# Reading a minibinder interface with an Edaphobacter DUF721 protein

Target, a DUF721 domain-containing protein from Edaphobacter: MERMRDVVRMGLREGLKSFSPLDKIVMAWLAACGPILAGRGAVVGYDEGVVSVEVSEKAWLDEMRNMSSHLEMELGRIAGIKVTKLHFIVKR

Starting minibinder, 66 residues: MRDEFEMSFDHLEWLFRKMMRRRSRPSRRALRRIFRRIVREIGEQLSPEYRHEVRNARRLIRRARQ

Computed backbone of the complex, before any changes:
């Protein structure tokens, strides 16, 4: 069991607790995605549990949607706020 | 599909640098404080086998200004 991942998750959650909901989600996205996935999308909004993610290419939508349940859970755990849905937007 | 996100010291360093480079981010001082605490907790909870990596991470955080 990798305890470092747990320490980092809880440390971010505690350290970000005083920040705006959008800032919490932006930072949590980077932690949840890692270097590879972070290049495929960027958080552009948060409202009432819905995280809006701009995906850089339409070809990645299916993969991002397949991961959405995992990402929703990790975002909520790291950010410490309600996350119920990822809304994917294709960049123009 | 991964069940959990993976974290290594390389990924932690990447995360810190990525957060520090964002234009729309918490202040540099706040981020350095957050990561300094995380590295301290890693050293305290995960035993001496990581002490070199912890020392390097502390140095990275201390020197990150731009």
């Amino acid at each position: 069991m990798e305890r470092m991942r747990d320490v980092v998750r809880m440390g971010l959650r505690e350290g970000l607790k005083s920040f705006s909901p959008l800032d919490k989600i932006v930072m949590a996205w980077l932690a949840a995605c890692g270097p590879i996935l972070a290049g495929r999308g960027a958080v552009v909004g948060y409202d009432e549990g819905v995280v809006s993610v701009e995906v850089s290419e339409k070809a990645w939508l299916d993969e991002m949607r397949n991961m959405s349940s995992h990402l929703e859970m990790e975002l909520g755990r790291i950010a410490g706020i309600k996350v119920t849905k990822l809304h994917f937007i294709v960049k123009r | 599909m991964r069940d959990e996100f993976e974290m290594s010291f390389d990924h932690l360093e990447w995360l810190f640098r990525k957060m520090m480079r964002r234009r729309s981010r918490p202040s540099r001082r706040a981020l350095r404080r957050i990561f300094r605490r995380i590295v301290r907790e890693i050293g305290e909870q995960l035993s001496p086998e990581y002490r070199h990596e912890v020392r390097n991470a502390r140095r990275l955080i201390r020197r990150a200004r731009q």

The site was mostly helical and hydrophobic. The binder's N-terminal loop lay against target Arg5 and Val8, helix 1 reached the stretch from target Met27 to Ala38, and helix 2 ran along target Arg3 to Phe19. Every binding verdict here was a prediction from a modelled interface, with structures and outcomes computed rather than measured. Each step mutated the baseline, meaning the best binder so far.

## The N-terminal loop and the helical faces

The first step combined E4D, L12M and L46P, and predicted binding fell sharply. Binder Glu4 had grazed target His70, binder Leu12 had met target Val8, and Leu46 had rested on target Arg3 and Met4. No reliable pose emerged. Proline may have disrupted helix 2, though its effect was not isolated.

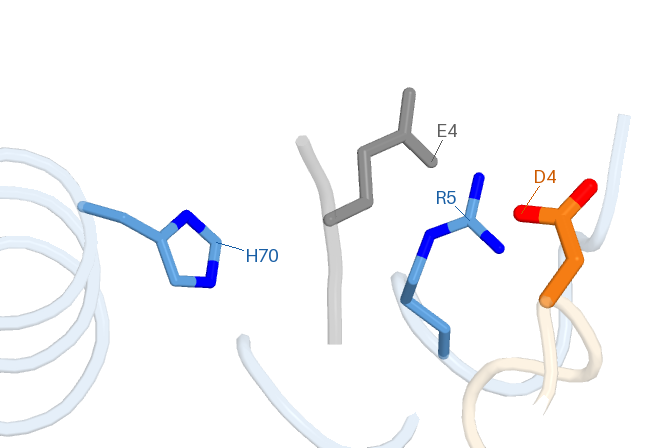
E4D overlaid on the earlier pose, with the old side chain gray, the new one orange, and target Arg5 and His70 blue. The close-ups each come from a single predicted structure, whose polar contacts are dashed; some don't hold up in repeat predictions, and the text doesn't count them.

M7I with I42Q, set against the baseline, was predicted to be far worse. Met7 and Ile42 had both leaned on target Met4, and the variant's placement became uncertain. A polar amide may have suited this greasy patch poorly, or branched Ile7 may have lacked methionine's reach.

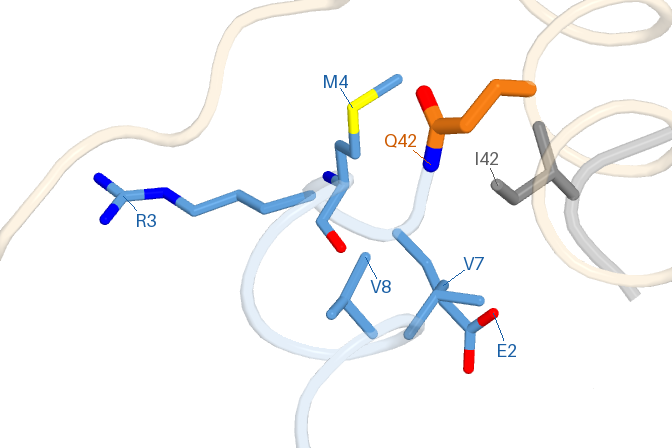
I42Q beside target Met4, Val7 and Val8.

With M1I, W14T and L46W installed, the design was modelled as a much inferior binder. Met1 had no stable partner, but Trp14 had spread across target Leu30, Gly34, Pro35 and Ala38. Threonine probably could not cover that surface, and Trp46 may have crowded target Met4. No trustworthy pose separated these explanations.

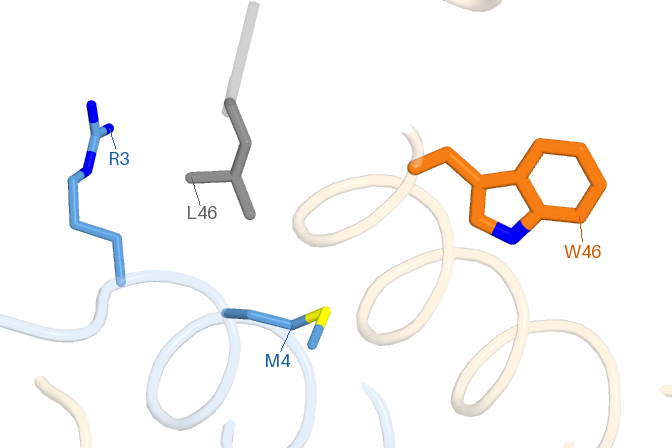
L46W overlaid on the earlier pose near target Arg3 and Met4.

Carrying M7L, L12K and L46N, the modelled complex appeared far less stable than the baseline. Its geometry was unresolved, but the original residues had covered the patch around target Met4 and Val8, where burying a charge and an amide was probably costly.

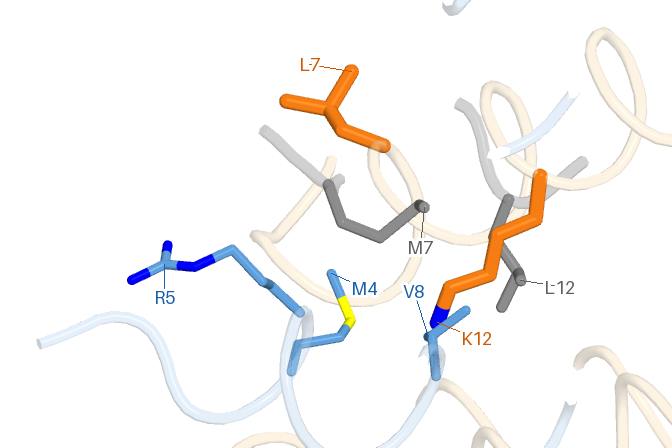
M7L and L12K on the earlier pose, with target Met4, Arg5 and Val8.

The computed outcome of E4Q plus I42Y was a destabilized complex. Gln4 gave up the light touch on target His70. Tyr42 kept target Met4 and Val7 and added Arg3, but binder Phe5 left target Arg5 and Glu74, and binder Leu12 left target Val8. The larger ring may have levered those contacts apart.

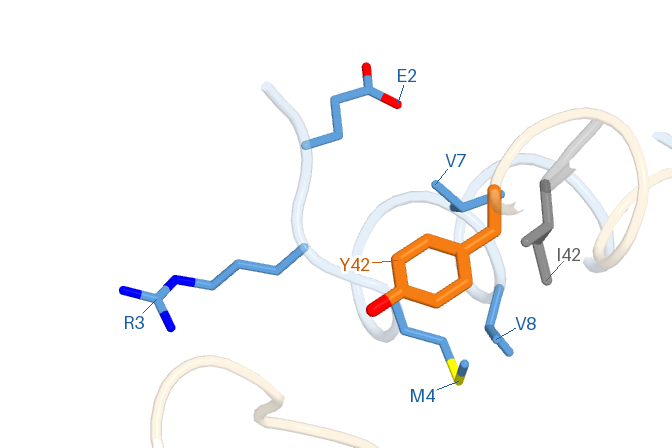
I42Y among target Arg3, Met4 and Val7.

After D3M and L15T, predicted binding was greatly reduced. Asp3 had held no steady contact, whereas Leu15 had sat on target Leu30 and Ala31. The variant could not be placed reliably, but the smaller, polar threonine was the likelier cause. The starting design remained the baseline.

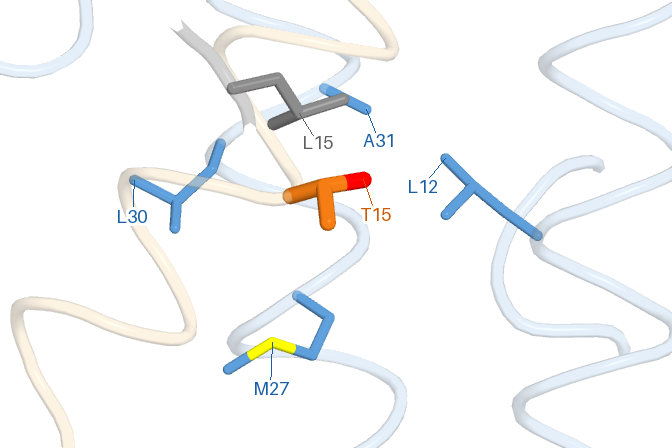
L15T on the earlier pose, near target Leu30 and Ala31.

## Helix 2 and its surroundings

H11D with A30R was predicted to be better than the baseline. Ala30 had only brushed target Phe19, while Arg30 lay against that ring and hydrogen-bonded to target Ser18, including its backbone. Arginine suits such an edge, with an aliphatic stem for packing and a tip that donates hydrogen bonds. Binder Arg23 also gained a salt bridge to target Asp23, and Leu31 reached target Phe19 as Pro26 left it. Asp11 touched target Pro35 less than histidine had. Both mutations were carried forward, their contributions unseparated.

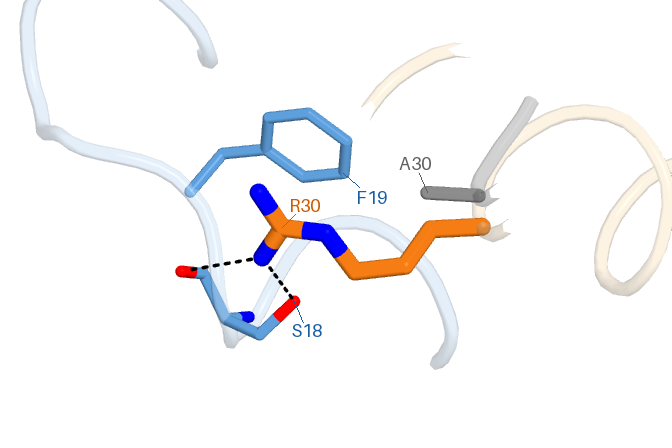
A30R beside target Ser18 and Phe19.

With F35V and I38Y installed, the binder was expected to be far inferior. Phe35 had covered target Leu12, and Ile38 had nestled against target Val8, Gly11 and Leu12. No dependable pose remained. Glycine lets helices approach closely, so tyrosine may not have fitted, while Val35 may have left a gap.

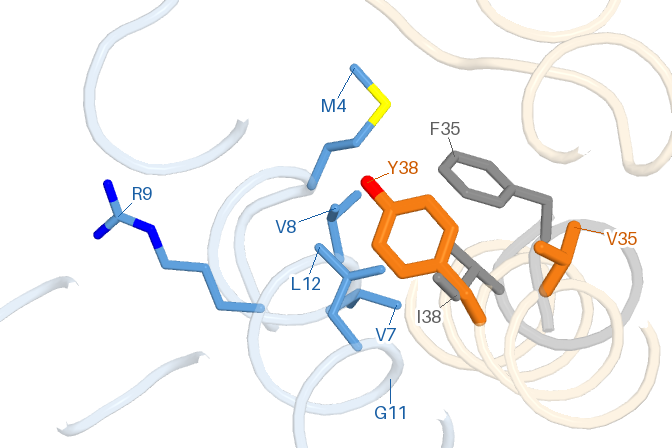
I38Y and F35V on the earlier pose, with target Val8, Gly11 and Leu12.

Carrying F5I, F35V and L46I, the predicted complex appeared much less stable. Phe5 had by then only skimmed target Arg5, while Phe35 met target Leu12 and Leu46 met target Glu2 through Met4. The new arrangement was uncertain, and the recurrence of F35V made it a suspect without proving the case.

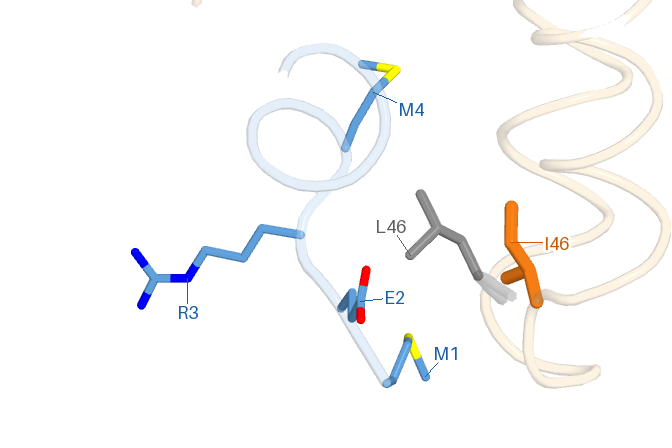
L46I on the earlier pose, near target Glu2, Arg3 and Met4.

The computed outcome of F5G plus S27K was a stabilized complex, and both joined the baseline. Gly5 grazed target Arg5 just as phenylalanine had, suggesting the ring had become dispensable. Ser27 had hardly reached target Phe19, whereas Lys27 formed a salt bridge with target Asp23. Binder Arg23 lost its own bridge there, so the acid had swapped partners, perhaps for a better placed one.

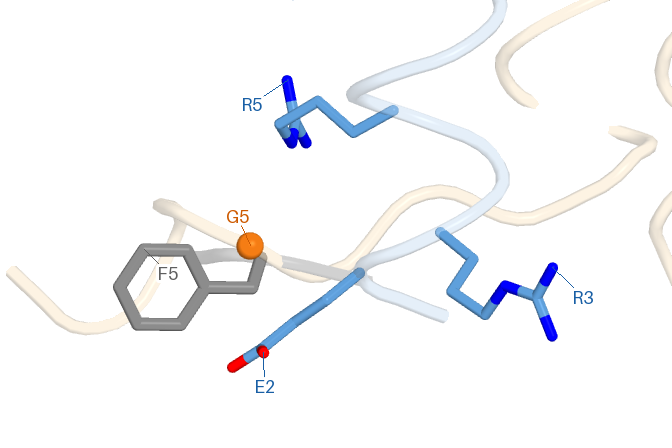
F5G near target Glu2, Arg3 and Arg5.

Predicted binding after M1I and I34L dropped steeply. Residue 1 moved from target Met67 to His70, and Leu34 added target Met27 to isoleucine's partners, Gly15 and Phe19. The whole pose shifted, taking Trp14 off target Leu30, Gly34 and Pro35. New contacts, including a salt bridge from Arg2 to target Glu63, apparently did not compensate. Different branching against target Gly15 may have prompted the shift.

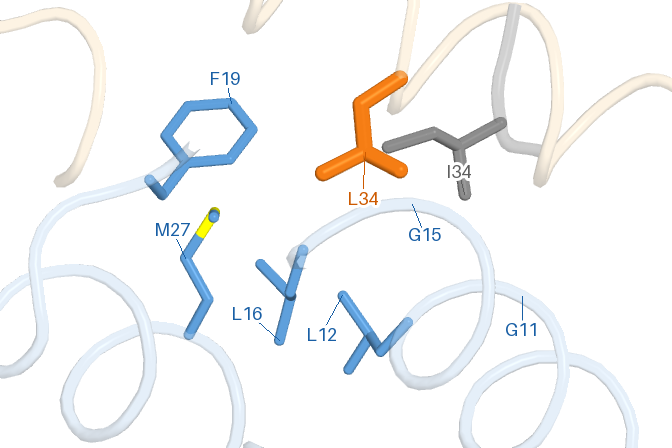
I34L among target Gly15, Phe19 and Met27.

E41L with Q45E, compared with the baseline, was computed to be far worse. Glu41 had brushed target Val7, and leucine merely brushed target Val7 and Gly11. Gln45 had made a backbone hydrogen bond with target Arg3, whereas Glu45 sat close to target Glu2. Repulsion between the acids was a plausible cause.

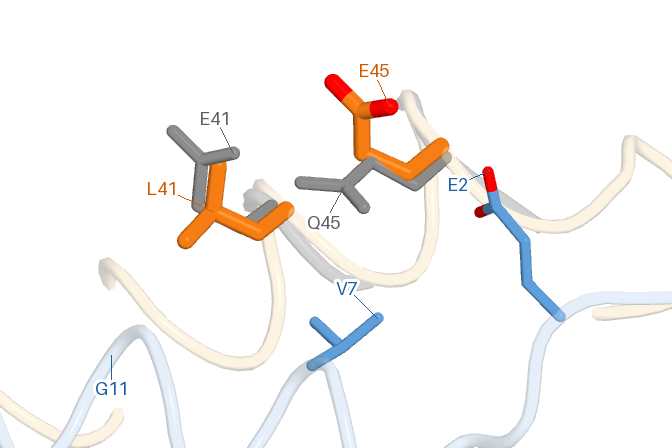
Q45E and E41L near target Glu2, Val7 and Gly11, with the old binder laid onto the new pose.

With G5A and K27L installed, the design was predicted to be a roughly equivalent binder and was not retained. Ala5 gained a backbone hydrogen bond with target Arg5, and Met19 reached target Leu30. Leu27 traded the bridge to target Asp23 for packing against target Phe19, so the salt bridge seemed replaceable in this combination.

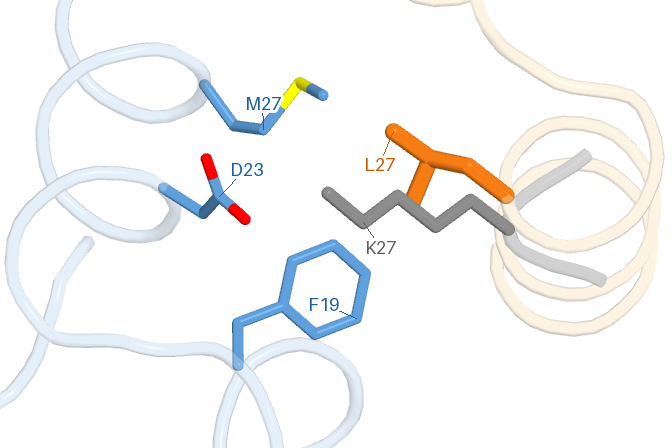
K27L beside target Phe19, Asp23 and Met27.

## The binder's N-terminus and the flanking helices

Carrying R2L, L46F and R58L, the modelled complex appeared more stable and became the baseline. Arg2 had lacked a steady partner, but Leu2 tucked among target Arg5, Val8, Arg9, Ala31 and Ile78, with backbone hydrogen bonds to Arg9 and Ala31. Binder Met1 also paired its backbone with target Ala32, so a hydrophobic anchor seemed to have pinned the loop down.

In the same step, Phe46 kept leucine's contacts with target Arg3 and Met4 and extended to Glu2 and Val7. Position 58, in helix 3, stayed off the interface. The contacts pointed to Leu2 and Phe46, although neither was tested alone.

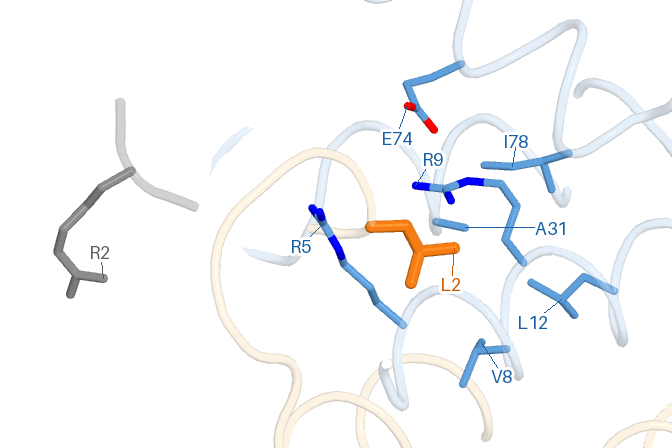
R2L among target Val8, Arg9, Ala31 and Ile78, with the old binder laid onto the new pose.

D3S plus E41K left the computed stability about unchanged, and the baseline stood. Ser3 kept aspartate's hydrogen bond to target His70 and its contact with Glu74, but lost the backbone bond to target Arg5. Lys41 lay on target Val7 as glutamate had, suggesting that the stem mattered more than the charge.

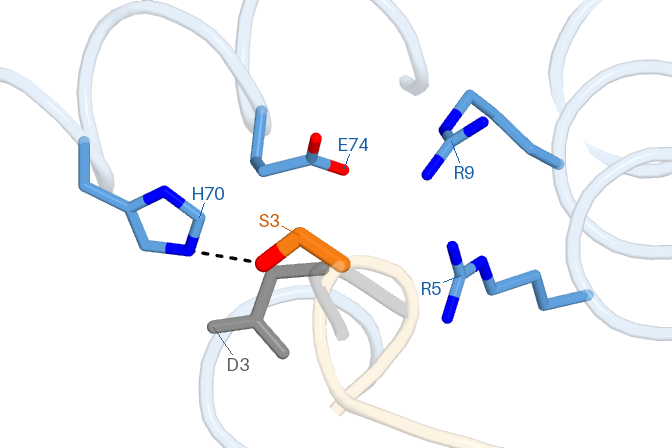
D3S near target Arg5, His70 and Glu74.

After K27V and F35I, predicted binding was strongly reduced. Val27 lost the bridge to target Asp23 and scarcely reached target Phe19, while Ile35 no longer met target Leu12. Binder Leu2 also slipped off target Arg5 and Val8. Both branched replacements were probably too short for their partners.

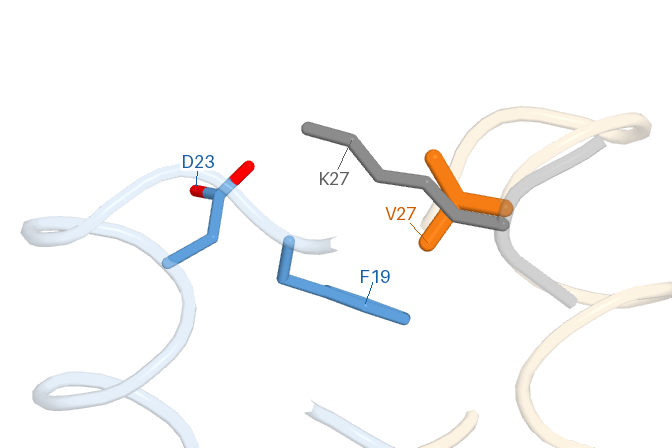
K27V beside target Phe19 and Asp23.

M1Q with E41D was predicted to be about equivalent to the baseline, which stayed in place. Gln1 left target Ala31, Ala32 and Gly34 for Met67, and the shorter Asp41 only grazed target Val7. Leu2 lost its backbone hydrogen bonds, suggesting that those bonds were not essential.

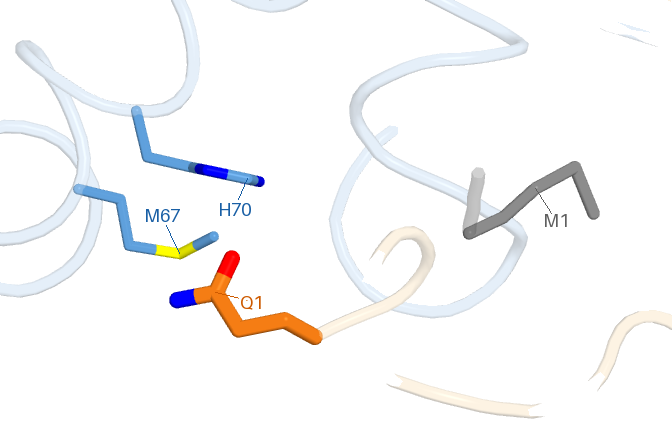
M1Q near target Met67 and His70, with the old binder laid onto the new pose.

With L15Q and R30Y installed, the design was expected to be a far inferior binder. No credible pose was found. Glutamine presumably suited target Leu30 and Ala31 less than leucine had, and tyrosine may have failed to reproduce arginine's hydrogen bonds to target Ser18.

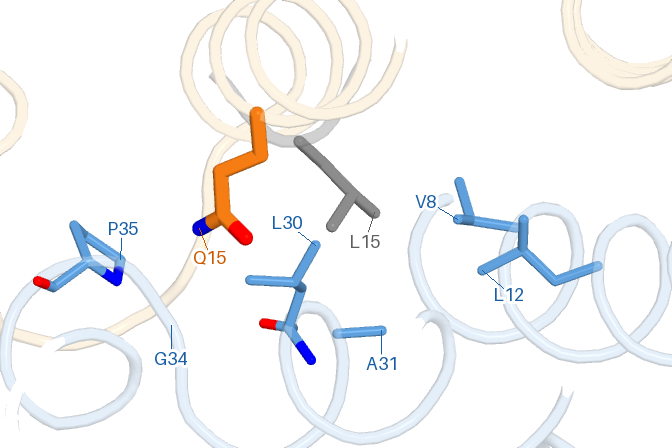
L15Q on the earlier pose, near target Leu30 and Ala31.

## The whole interface

The best design carried R2L, F5G, H11D, S27K, A30R, L46F and R58L, and was predicted to bind far better than the start, with a confidently modelled interface.

Final sequence: MLDEGEMSFDDLEWLFRKMMRRRSRPKRRRLRRIFRRIVREIGEQFSPEYRHEVRNALRLIRRARQ

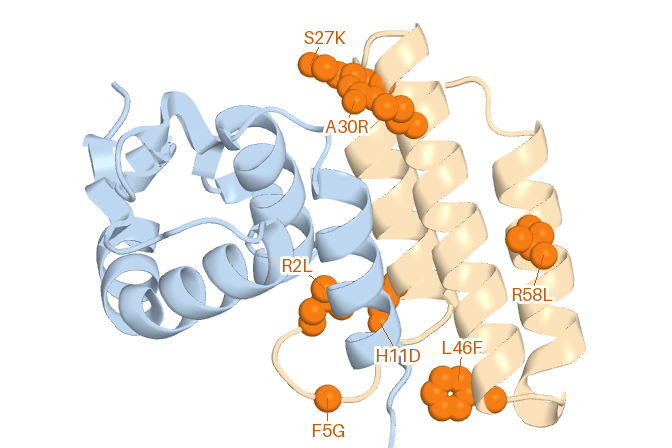
The final complex, with the target pale blue, the binder pale orange, and side chains that differ from the start as orange spheres.

The predictions favored a broad hydrophobic face with closely matched shapes. On the binder, that meant Leu2 reaching target Val8 and Ile78, large Trp14 and nonpolar Leu15 over target Leu30, and Met7, Leu12, Ile42 and Phe46 around target Met4 to Val8. Along helix 2, they favored isoleucines at 34 and 38 opposite the target's glycines, with Phe35 reaching target Leu12. At the rim, they favored Arg30 for target Ser18 and Phe19, and a residue at 27 long enough to engage target Asp23 or Phe19. Binder positions 1, 3 and 41 tolerated some polar substitutions.

Because mutations came in groups, the warnings remained inferences. The predictions disfavored polar residues in the hydrophobic face, smaller side chains at 14 or 35, leucine at 34, tyrosine at 38 or 42, proline at 46, and an acid at 45 beside target Glu2.